Nanobody variants against a bacterial tetratricopeptide repeat protein

The target was a bacterial tetratricopeptide repeat protein, or possibly one domain of it, with this sequence: MSTETHTNASEEPVQASVSLGVADLLKEGDGLAREKKWSEALERYRAAVAFEPANAHIHFLIGSCHFKLNEGPQAREALFRAVSLDPANEKIRTWIYRITGMYPGGQVPEA

The starting nanobody, numbered sequentially along its chain rather than by an antibody scheme, was: DVQLQASGGGSVQAGGSLRLSCVASQNVFGGYDNGWYRQVPGSQRERVALILKGLALLAGSVEGRFTISRDNAKNSIYLQMNNLKPEDSAVYYCRAERSPTYWGQGTQVTVSS

This is the structural model for those sequences.
Amino acid sequence: MSTETHTNASEEPVQASVSLGVADLLKEGDGLAREKKWSEALERYRAAVAFEPANAHIHFLIGSCHFKLNEGPQAREALFRAVSLDPANEKIRTWIYRITGMYPGGQVPEA
Amino acid sequence: DVQLQASGGGSVQAGGSLRLSCVASQNVFGGYDNGWYRQVPGSQRERVALILKGLALLAGSVEGRFTISRDNAKNSIYLQMNNLKPEDSAVYYCRAERSPTYWGQGTQVTVSS
Repeated sequence: MSTETHTNASEEPVQASVSLGVADLLKEGDGLAREKKWSEALERYRAAVAFEPANAHIHFLIGSCHFKLNEGPQAREALFRAVSLDPANEKIRTWIYRITGMYPGGQVPEA
Repeated sequence: DVQLQASGGGSVQAGGSLRLSCVASQNVFGGYDNGWYRQVPGSQRERVALILKGLALLAGSVEGRFTISRDNAKNSIYLQMNNLKPEDSAVYYCRAERSPTYWGQGTQVTVSS
């Protein structure tokens, strides 16, 4: 069980002795994204992906934020990582097509 | 300085095959946004095939006909083009995306009906 020890002005948020879990970070990020606060949402999603770096859904959310911020290269990088982690995911495949006009064509051995 | 050398283009009849090669002077194909583009005179350069760390991406117009591959030991990527159509005629360029972006000089593919 984790406890929130500080929420006042004398406690700075950057001092994260008790951190939010991935689910809470995603919930906050999603709320911020609904308000079109893409940069703030991105901060939450990046914190979440640090805990689960192989979670394709989080990389997908990061890419969608970059897309909304008109940050094409960063959006592509995140979405390419998402589709590499979950190639069969129809939502990710749709976004890859939307952004690049391309389809996943098959596995390539990693070097 | 990194140089990309593209080769393997030529003239074929519709339904034919060609294999393009791109050899880099250094290991630059390990990232994500690497692959093959093509351009017809007067048009913008378009993506044909990209090679990611574990996955290929293909343009819809070439899906099922083209295959992209990589040989890291030879610093090379390849494009196998089967069942070629006249609309595939273009100059084909290889690209490596690593600050900065590197482009090959292009290789002409001409497909006659």

Nothing was tested at the bench, and all structures and binding effects described here are a model's predictions.

Variant 1. The replacement L52F, in CDR2 of the binder, was favored by the calculation over the starting design. Leucine had rested against F80, on a target helix. Phenylalanine kept that contact and also reached the target's R76, while binder K53 formed a salt bridge with target E77. A flat ring can lie against both another aromatic group and the long side chain of arginine, which probably suited this surface. The variant became the reference, the design on which further replacements were made and against which they were judged.

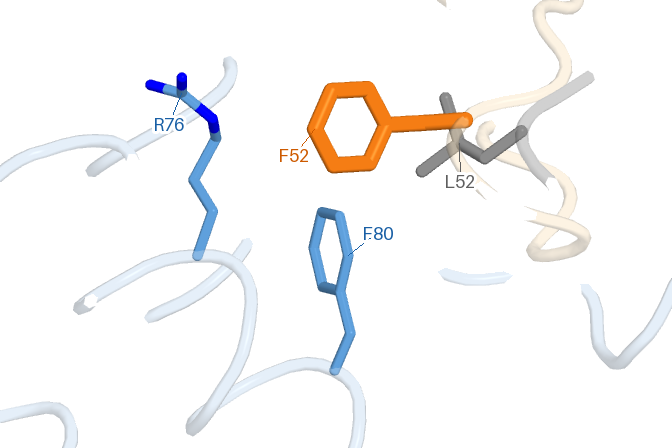
L52F beside target R76 and F80, with the old binder laid onto the new pose; in the close-ups the old side chain is gray, the new one orange and the target's residues blue. The close-ups each come from a single predicted structure, whose polar contacts are dashed; a bond that most other predictions lack is treated as absent in the text.

Variant 2. With L58Y, also in CDR2, predicted binding was essentially unchanged. Both residues made a backbone hydrogen bond with Y103, in a target strand. Tyrosine added a contact with target G105, and binder L57 came against target P104, but these brought no clear benefit in this setting. The reference kept L58.

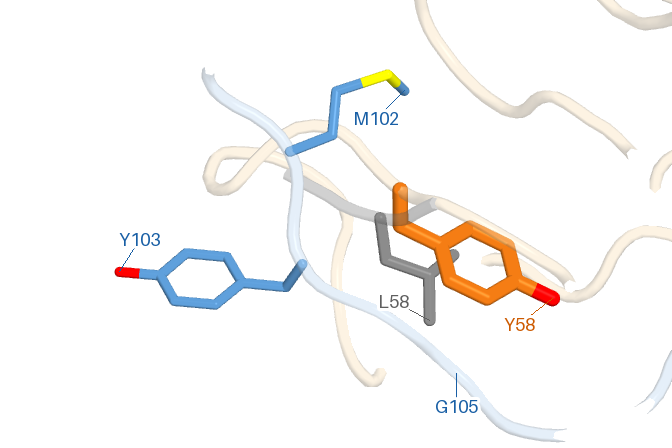
L58Y with target M102, Y103 and G105.

Variant 3. F52W left predicted binding about where it was. Tryptophan covered target R76 and F80, as phenylalanine had, and extended to T100. Binder Y32 gained a hydrogen bond and side-chain contact with target E77, and binder D33 formed a salt bridge with R76, while binder L57 lost touch with F80. The site evidently had room for a larger ring, although the gains may have been offset by that loss. F52 was retained.

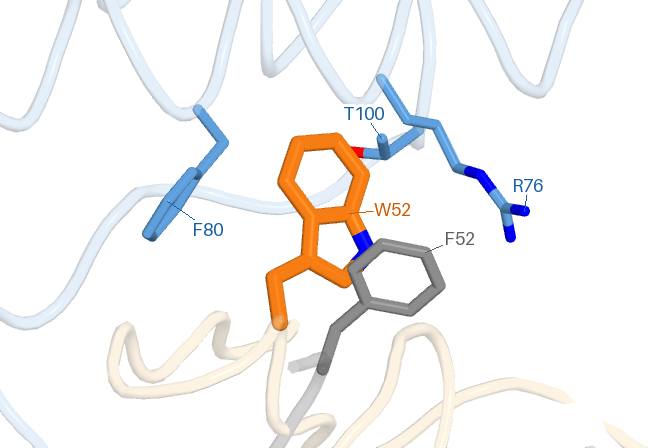
F52W with target R76, F80 and T100.

Variant 4. L50F, in CDR2, was strongly disfavored by the calculation. Leucine had sat against M102, in the target loop just before the strand. With phenylalanine, the model could not place the binder reliably, so there were no new contacts to interpret. One possibility is that a broad, rigid ring did not fit the space that leucine occupied beside the methionine. The reference stayed as it was.

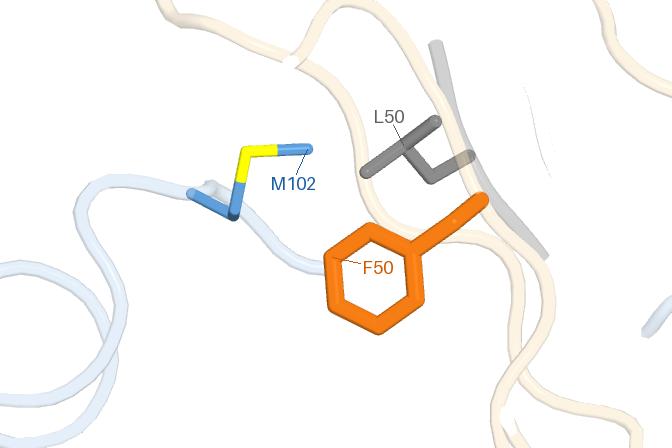
L50F with target M102.

Variant 5. The CDR2 variant L57F was predicted to bind more weakly. Leucine had bridged target F80 and M102, and phenylalanine touched these along with V83, I96 and P104. Around it, however, binder L55 lost its contacts with target F80 and G106, the salt bridge between binder K53 and target E77 disappeared, and binder R47 came close to the like charge of target R76. New contacts from binder Y32 to E77 and binder D33 to R76 did not make up the difference. The larger ring seems to have reached more of the hydrophobic patch at its neighbors' expense, and L57 was kept.

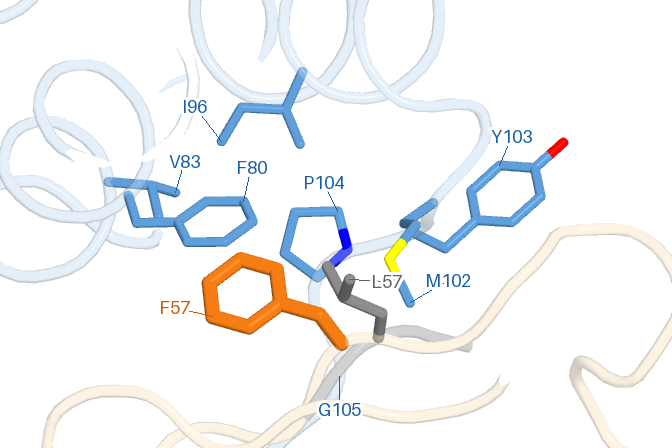
L57F with target F80, V83, I96, M102 and P104 among the surrounding residues.

Variant 6. Predicted binding was sharply reduced by A56N, in CDR2. Alanine had lain against target G105 and made backbone hydrogen bonds with G105 and G106. The asparagine variant gave no trustworthy model of the complex. A polar amide may have been poorly accommodated so close to the paired backbones, where it could be shielded from water without finding a partner. The replacement was dropped.

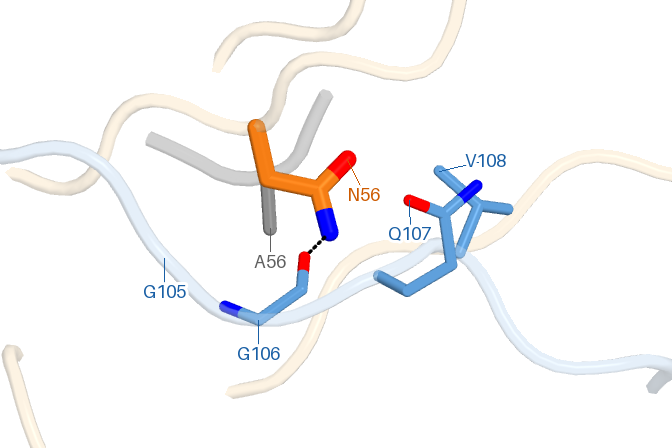
A56N with target G105, G106, Q107 and V108.

Variant 7. L57G was predicted to bind much more weakly. It removed the side chain that had spanned target F80 and M102, and the binder's position became uncertain. Glycine offers no hydrophobic side chain and makes the backbone more flexible, and either effect could have unsettled CDR2. The reference again kept L57.

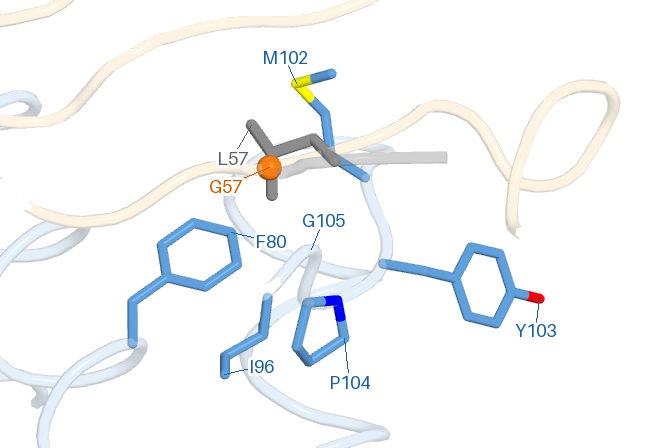
L57G with target F80, I96, M102 and the stretch from Y103 to G105.

Variant 8. With G54Y, in CDR2, the modelled interface improved. Glycine had made a backbone hydrogen bond with V108, in the target's C-terminal loop. Tyrosine preserved the bond and laid its side chain against target E110. Elsewhere, binder L58 gained contact with target G105 and framework residue R70 with target V108, while binder L55 moved off target G106. The benefit could have come from the added surface or from a backbone less flexible than glycine's. This variant, carrying F52 and Y54, became the reference.

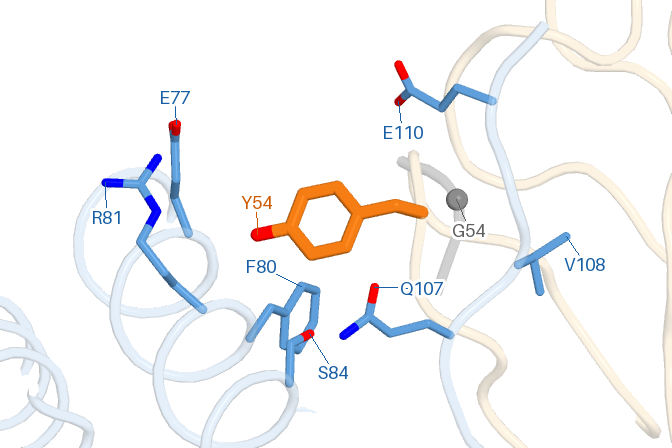
G54Y with target Q107, V108 and E110, together with E77, F80, R81 and S84.

Variant 9. The calculation strongly disfavored L58T. Threonine kept the backbone hydrogen bond with target Y103 but lost the contact that leucine now made with G105. Binder R70 met target E110, and binder N72 hydrogen-bonded to the backbone of that residue, without rescuing the variant. A short, partly polar side chain probably covered the strand less well, although the modest change in contacts did not fully explain so large a decline. L58 stayed.

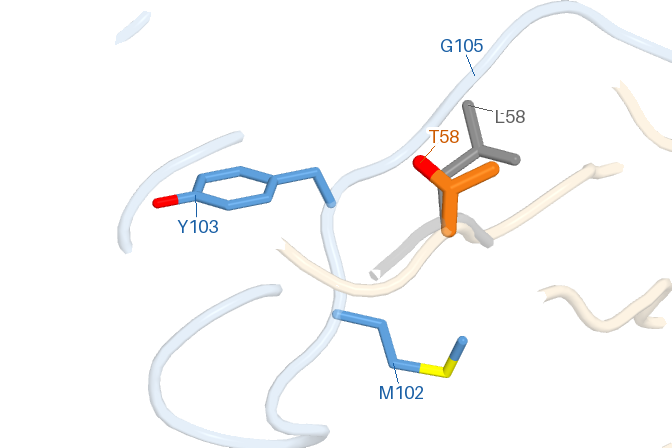
L58T with target M102, Y103 and G105.

Variant 10. K53N, Y54T and L57R were introduced together in CDR2, and predicted binding was greatly reduced. In the reference, K53 had only grazed target E77, V108 and E110. Y54 had bonded to the backbone of V108 and rested on E110, and L57 had contacted F80 and M102. No dependable binding arrangement emerged for the variant. Putting charged arginine at a hydrophobic site was a plausible cause, but the effects of the replacements could not be separated. None was carried forward.

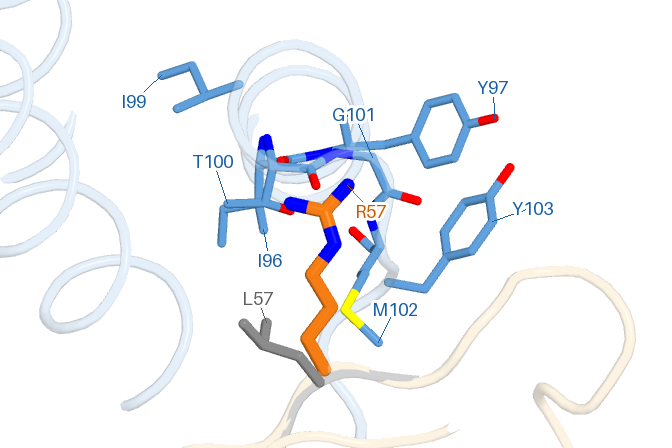
L57R, with the variant laid onto the earlier design's pose, beside target I96, Y97 and the stretch from I99 to Y103.

Variant 11. L57G, now made on the reference containing Y54, caused the modelled interface to deteriorate severely. This time the binder could be positioned, which showed what was missing. Where leucine had pressed against target F80 and M102, glycine merely brushed M102, Y103 and G105. This supported the inference that position 57 needed a side chain to fill the space between the target's helix and the loop leading into its strand. The reference was unchanged.

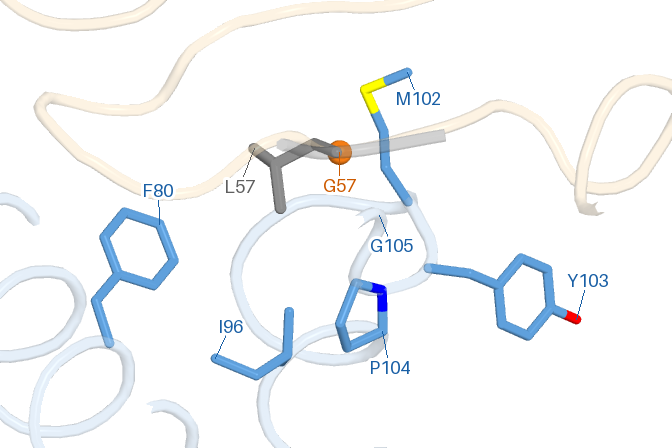
L57G with target F80, I96, M102, Y103, P104 and G105.

Variant 12. For F52G, the prediction was much weaker binding. The ring that had rested on target F80 was gone, and the model no longer settled on a credible complex. Since leucine, phenylalanine and tryptophan had all reached F80, the result suggested that this site needed a substantial hydrophobic side chain, with the aromatic ones preferred. F52 remained in place.

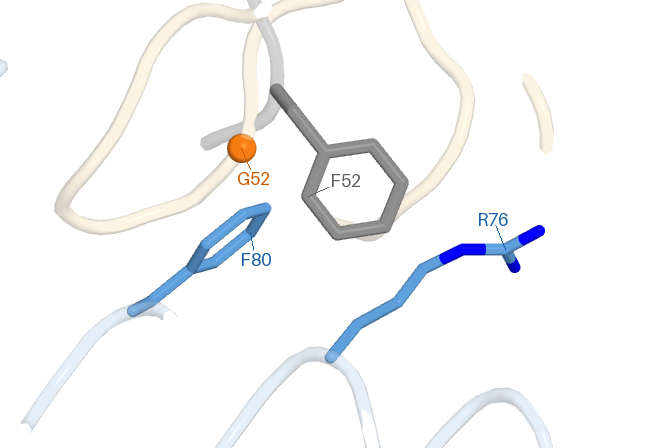
F52G with target R76 and F80.

Variant 13. L58Q reduced predicted binding. Glutamine maintained the backbone hydrogen bond with target Y103, but leucine's contact with G105 was lost, as was the contact between binder A56 and G105. As with threonine, the backbone bond alone was not enough. Glycine leaves the face of a strand exposed, and a polar amide was probably a poorer cover for it than leucine. The reference kept L58.

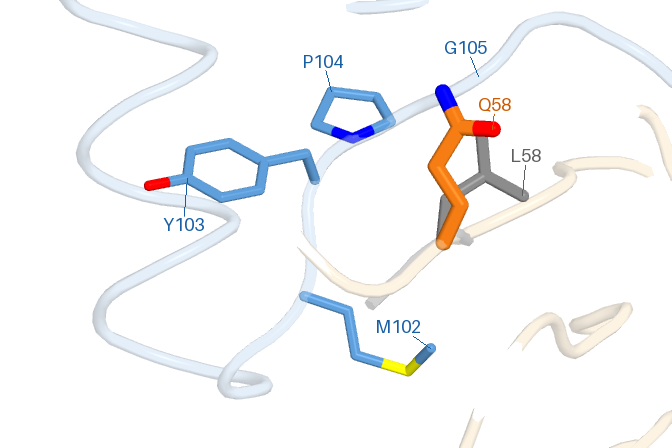
L58Q with target M102, Y103, P104 and G105.

Variant 14. The combination of Y54S, L55Q and A56I, all in CDR2, was predicted to bind more tightly. Serine kept the backbone hydrogen bond with target V108 but gave up tyrosine's contact with E110, and binder R70 lost contact with V108. At position 55, leucine had touched target F80 and V83. Glutamine still met F80, left V83, and hydrogen-bonded to Q107 and the backbone of G106. Isoleucine preserved alanine's backbone bonds with G105 and G106 while extending the side-chain contact from G105 alone to the whole stretch through V108. The gain probably reflected this closer engagement of the target's strand and loop, though this variant could not apportion the credit. All three replacements entered the new reference.

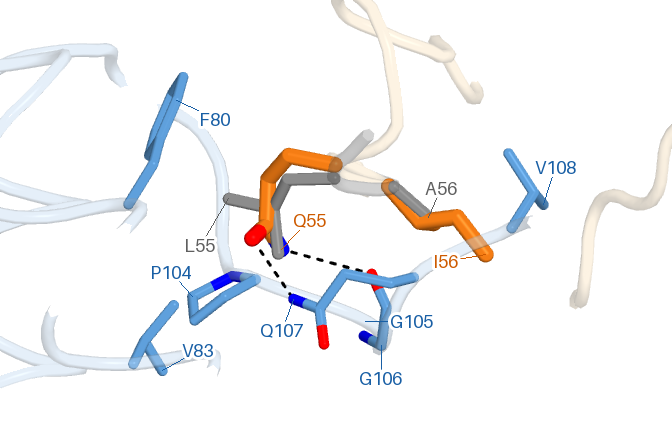
A56I and L55Q with target F80, V83 and the stretch from P104 to V108.

Variant 15. With I56H, predicted binding was drastically reduced. Isoleucine had lain along target G105 to V108, whereas the histidine variant could not be docked with any certainty. Together with the asparagine result, this suggested that position 56 tolerated aliphatic side chains much better than polar ones with flat end groups. Whether polarity or shape mattered more was unresolved. I56 was retained.

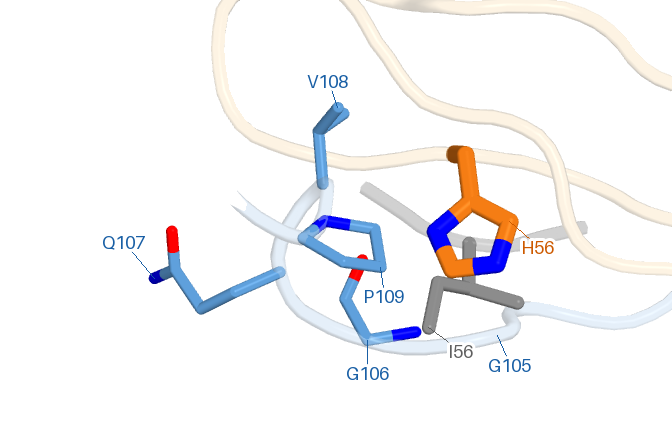
I56H with the target stretch from G105 to P109.

Variant 16. S54D, Q55L and L57G, made together, were heavily disfavored by the calculation. In the reference, S54 had bonded to the backbone of target V108, Q55 had touched F80 and hydrogen-bonded to G106 and Q107, and L57 had bridged F80 and M102. The variant's placement on the target was too uncertain to analyze. L57G had been very damaging alone and could have accounted for the result, so little could be learned about the other replacements. The set was discarded.

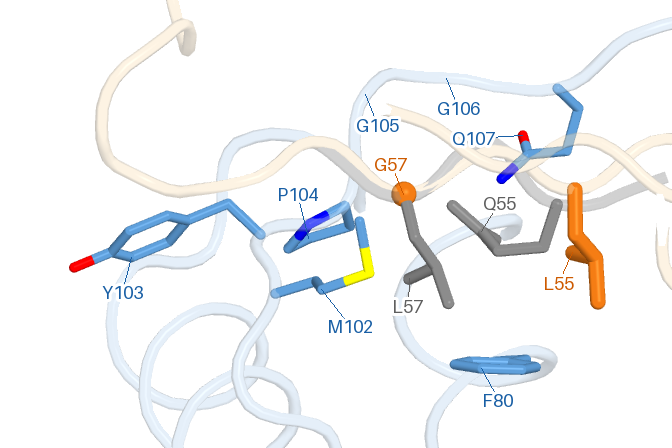
Q55L and L57G, with the variant laid onto the earlier design's pose, beside target F80 and the stretch from M102 to Q107.

Variant 17. L58Y was made on the reference containing S54, Q55 and I56, and predicted binding was improved. Leucine in this background made the backbone hydrogen bond with target Y103 but was no longer seated against G105. Tyrosine kept the bond and covered G105, as aromatic rings often do over a glycine in a neighboring strand. The same replacement had added the same contact in variant 2 with no clear benefit, so the contacts alone did not explain the difference. Its value apparently depended on the rest of CDR2. The variant became the reference.

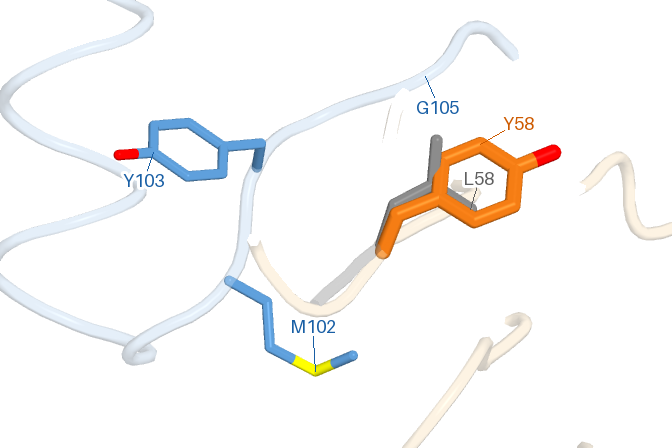
L58Y with target M102, Y103 and G105.

Variant 18. On the reversion Q55L, the modelled interface deteriorated greatly. Leucine kept the contact with target F80 and regained V83, but lost glutamine's contact with Q107 and its hydrogen bonds to Q107 and the G106 backbone. A salt bridge from binder D33 to target R76 and a contact from binder L57 to target P104 did not compensate. This variant isolated the contribution of Q55 in the current background. Its amide, able to tie down the target's strand and loop, appeared more valuable than extra hydrophobic contact with the helix. Q55 was kept.

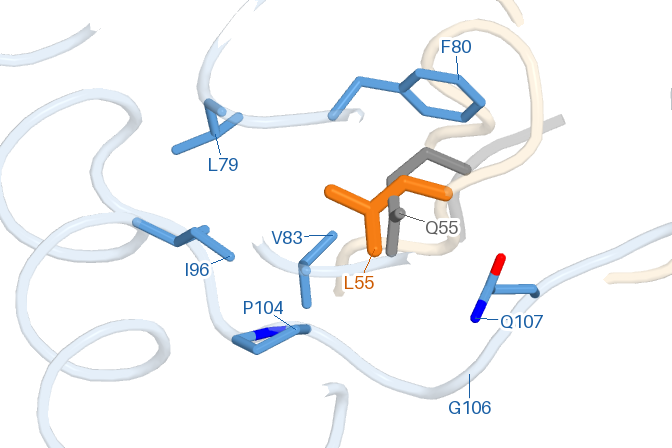
Q55L with target F80, V83, G106 and Q107 among the surrounding residues.

Variant 19. The reversion I56A was predicted to bind more weakly. Alanine held the backbone hydrogen bonds with target G105 and G106 but lost isoleucine's side-chain contacts from G105 to V108. Binder Q55 also lay less closely against target Q107. New hydrogen bonds from binder S54 to Q107 and from Q55 to the G105 backbone, and a salt bridge from binder K53 to target E77, were not enough to offset this. Isoleucine thus contributed in its own right, probably by covering the target segment with nonpolar surface. The reference kept I56.

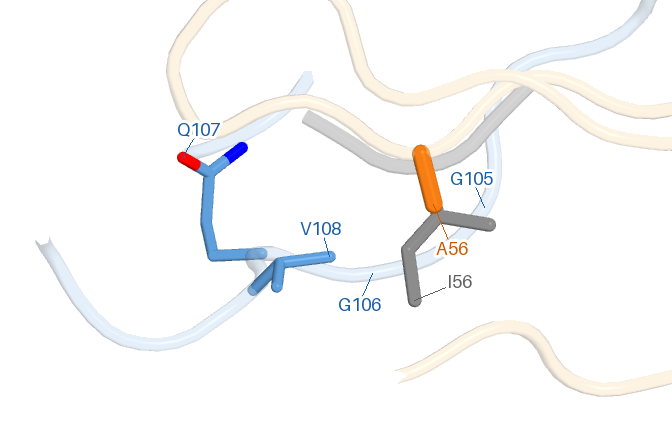
I56A with target G105, G106, Q107 and V108.

The best design overall was variant 17, which differed from the start by L52F, G54S, L55Q, A56I and L58Y. It was predicted to bind far more tightly than the starting nanobody, and its interface was modelled with confidence. Its sequence was: DVQLQASGGGSVQAGGSLRLSCVASQNVFGGYDNGWYRQVPGSQRERVALIFKSQILYAGSVEGRFTISRDNAKNSIYLQMNNLKPEDSAVYYCRAERSPTYWGQGTQVTVSS

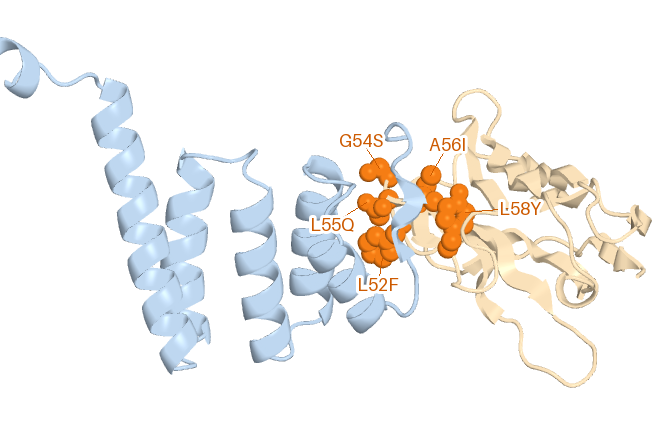
The whole final complex, with the target in pale blue, the binder in pale orange and the side chains that differ from the start as orange spheres.

The predictions favored a binder whose CDR2 paired with the target's backbone, through position 58 to Y103, position 56 to G105 and G106, and position 54 to V108. Framework residues bordered this core. Binder R47 met target T100 and M102, binder E63 formed a salt bridge with target R93 and touched Y103, and binder R70 and N72 bonded to the backbone of target P109 and E110, respectively. These residues, like binder I51 against target V108, were never varied, so their importance remained untested.

Among the side chains, the calculation favored an aromatic ring at binder position 52 against target R76 and F80, with tryptophan offering no advantage over phenylalanine. It preferred leucine at 50 against M102, and leucine at 57 between F80 and M102. Along the target's strand and loop, it favored glutamine at 55 for hydrogen bonds to G106 and Q107, isoleucine at 56 to cover G105 through V108, and, with those in place, tyrosine at 58 over G105. Position 54 accepted either tyrosine or serine, although serine was never assessed alone.

The predictions argued against glycine at binder positions 52 and 57, phenylalanine at 50 and 57, asparagine or histidine at 56, and threonine or glutamine at 58. They also argued against returning 55 to leucine or 56 to alanine. New salt bridges or hydrogen bonds at the edges did not rescue variants that disturbed the core, so the modelled interface was best served by intact backbone pairing flanked by side chains of closely matched size and polarity.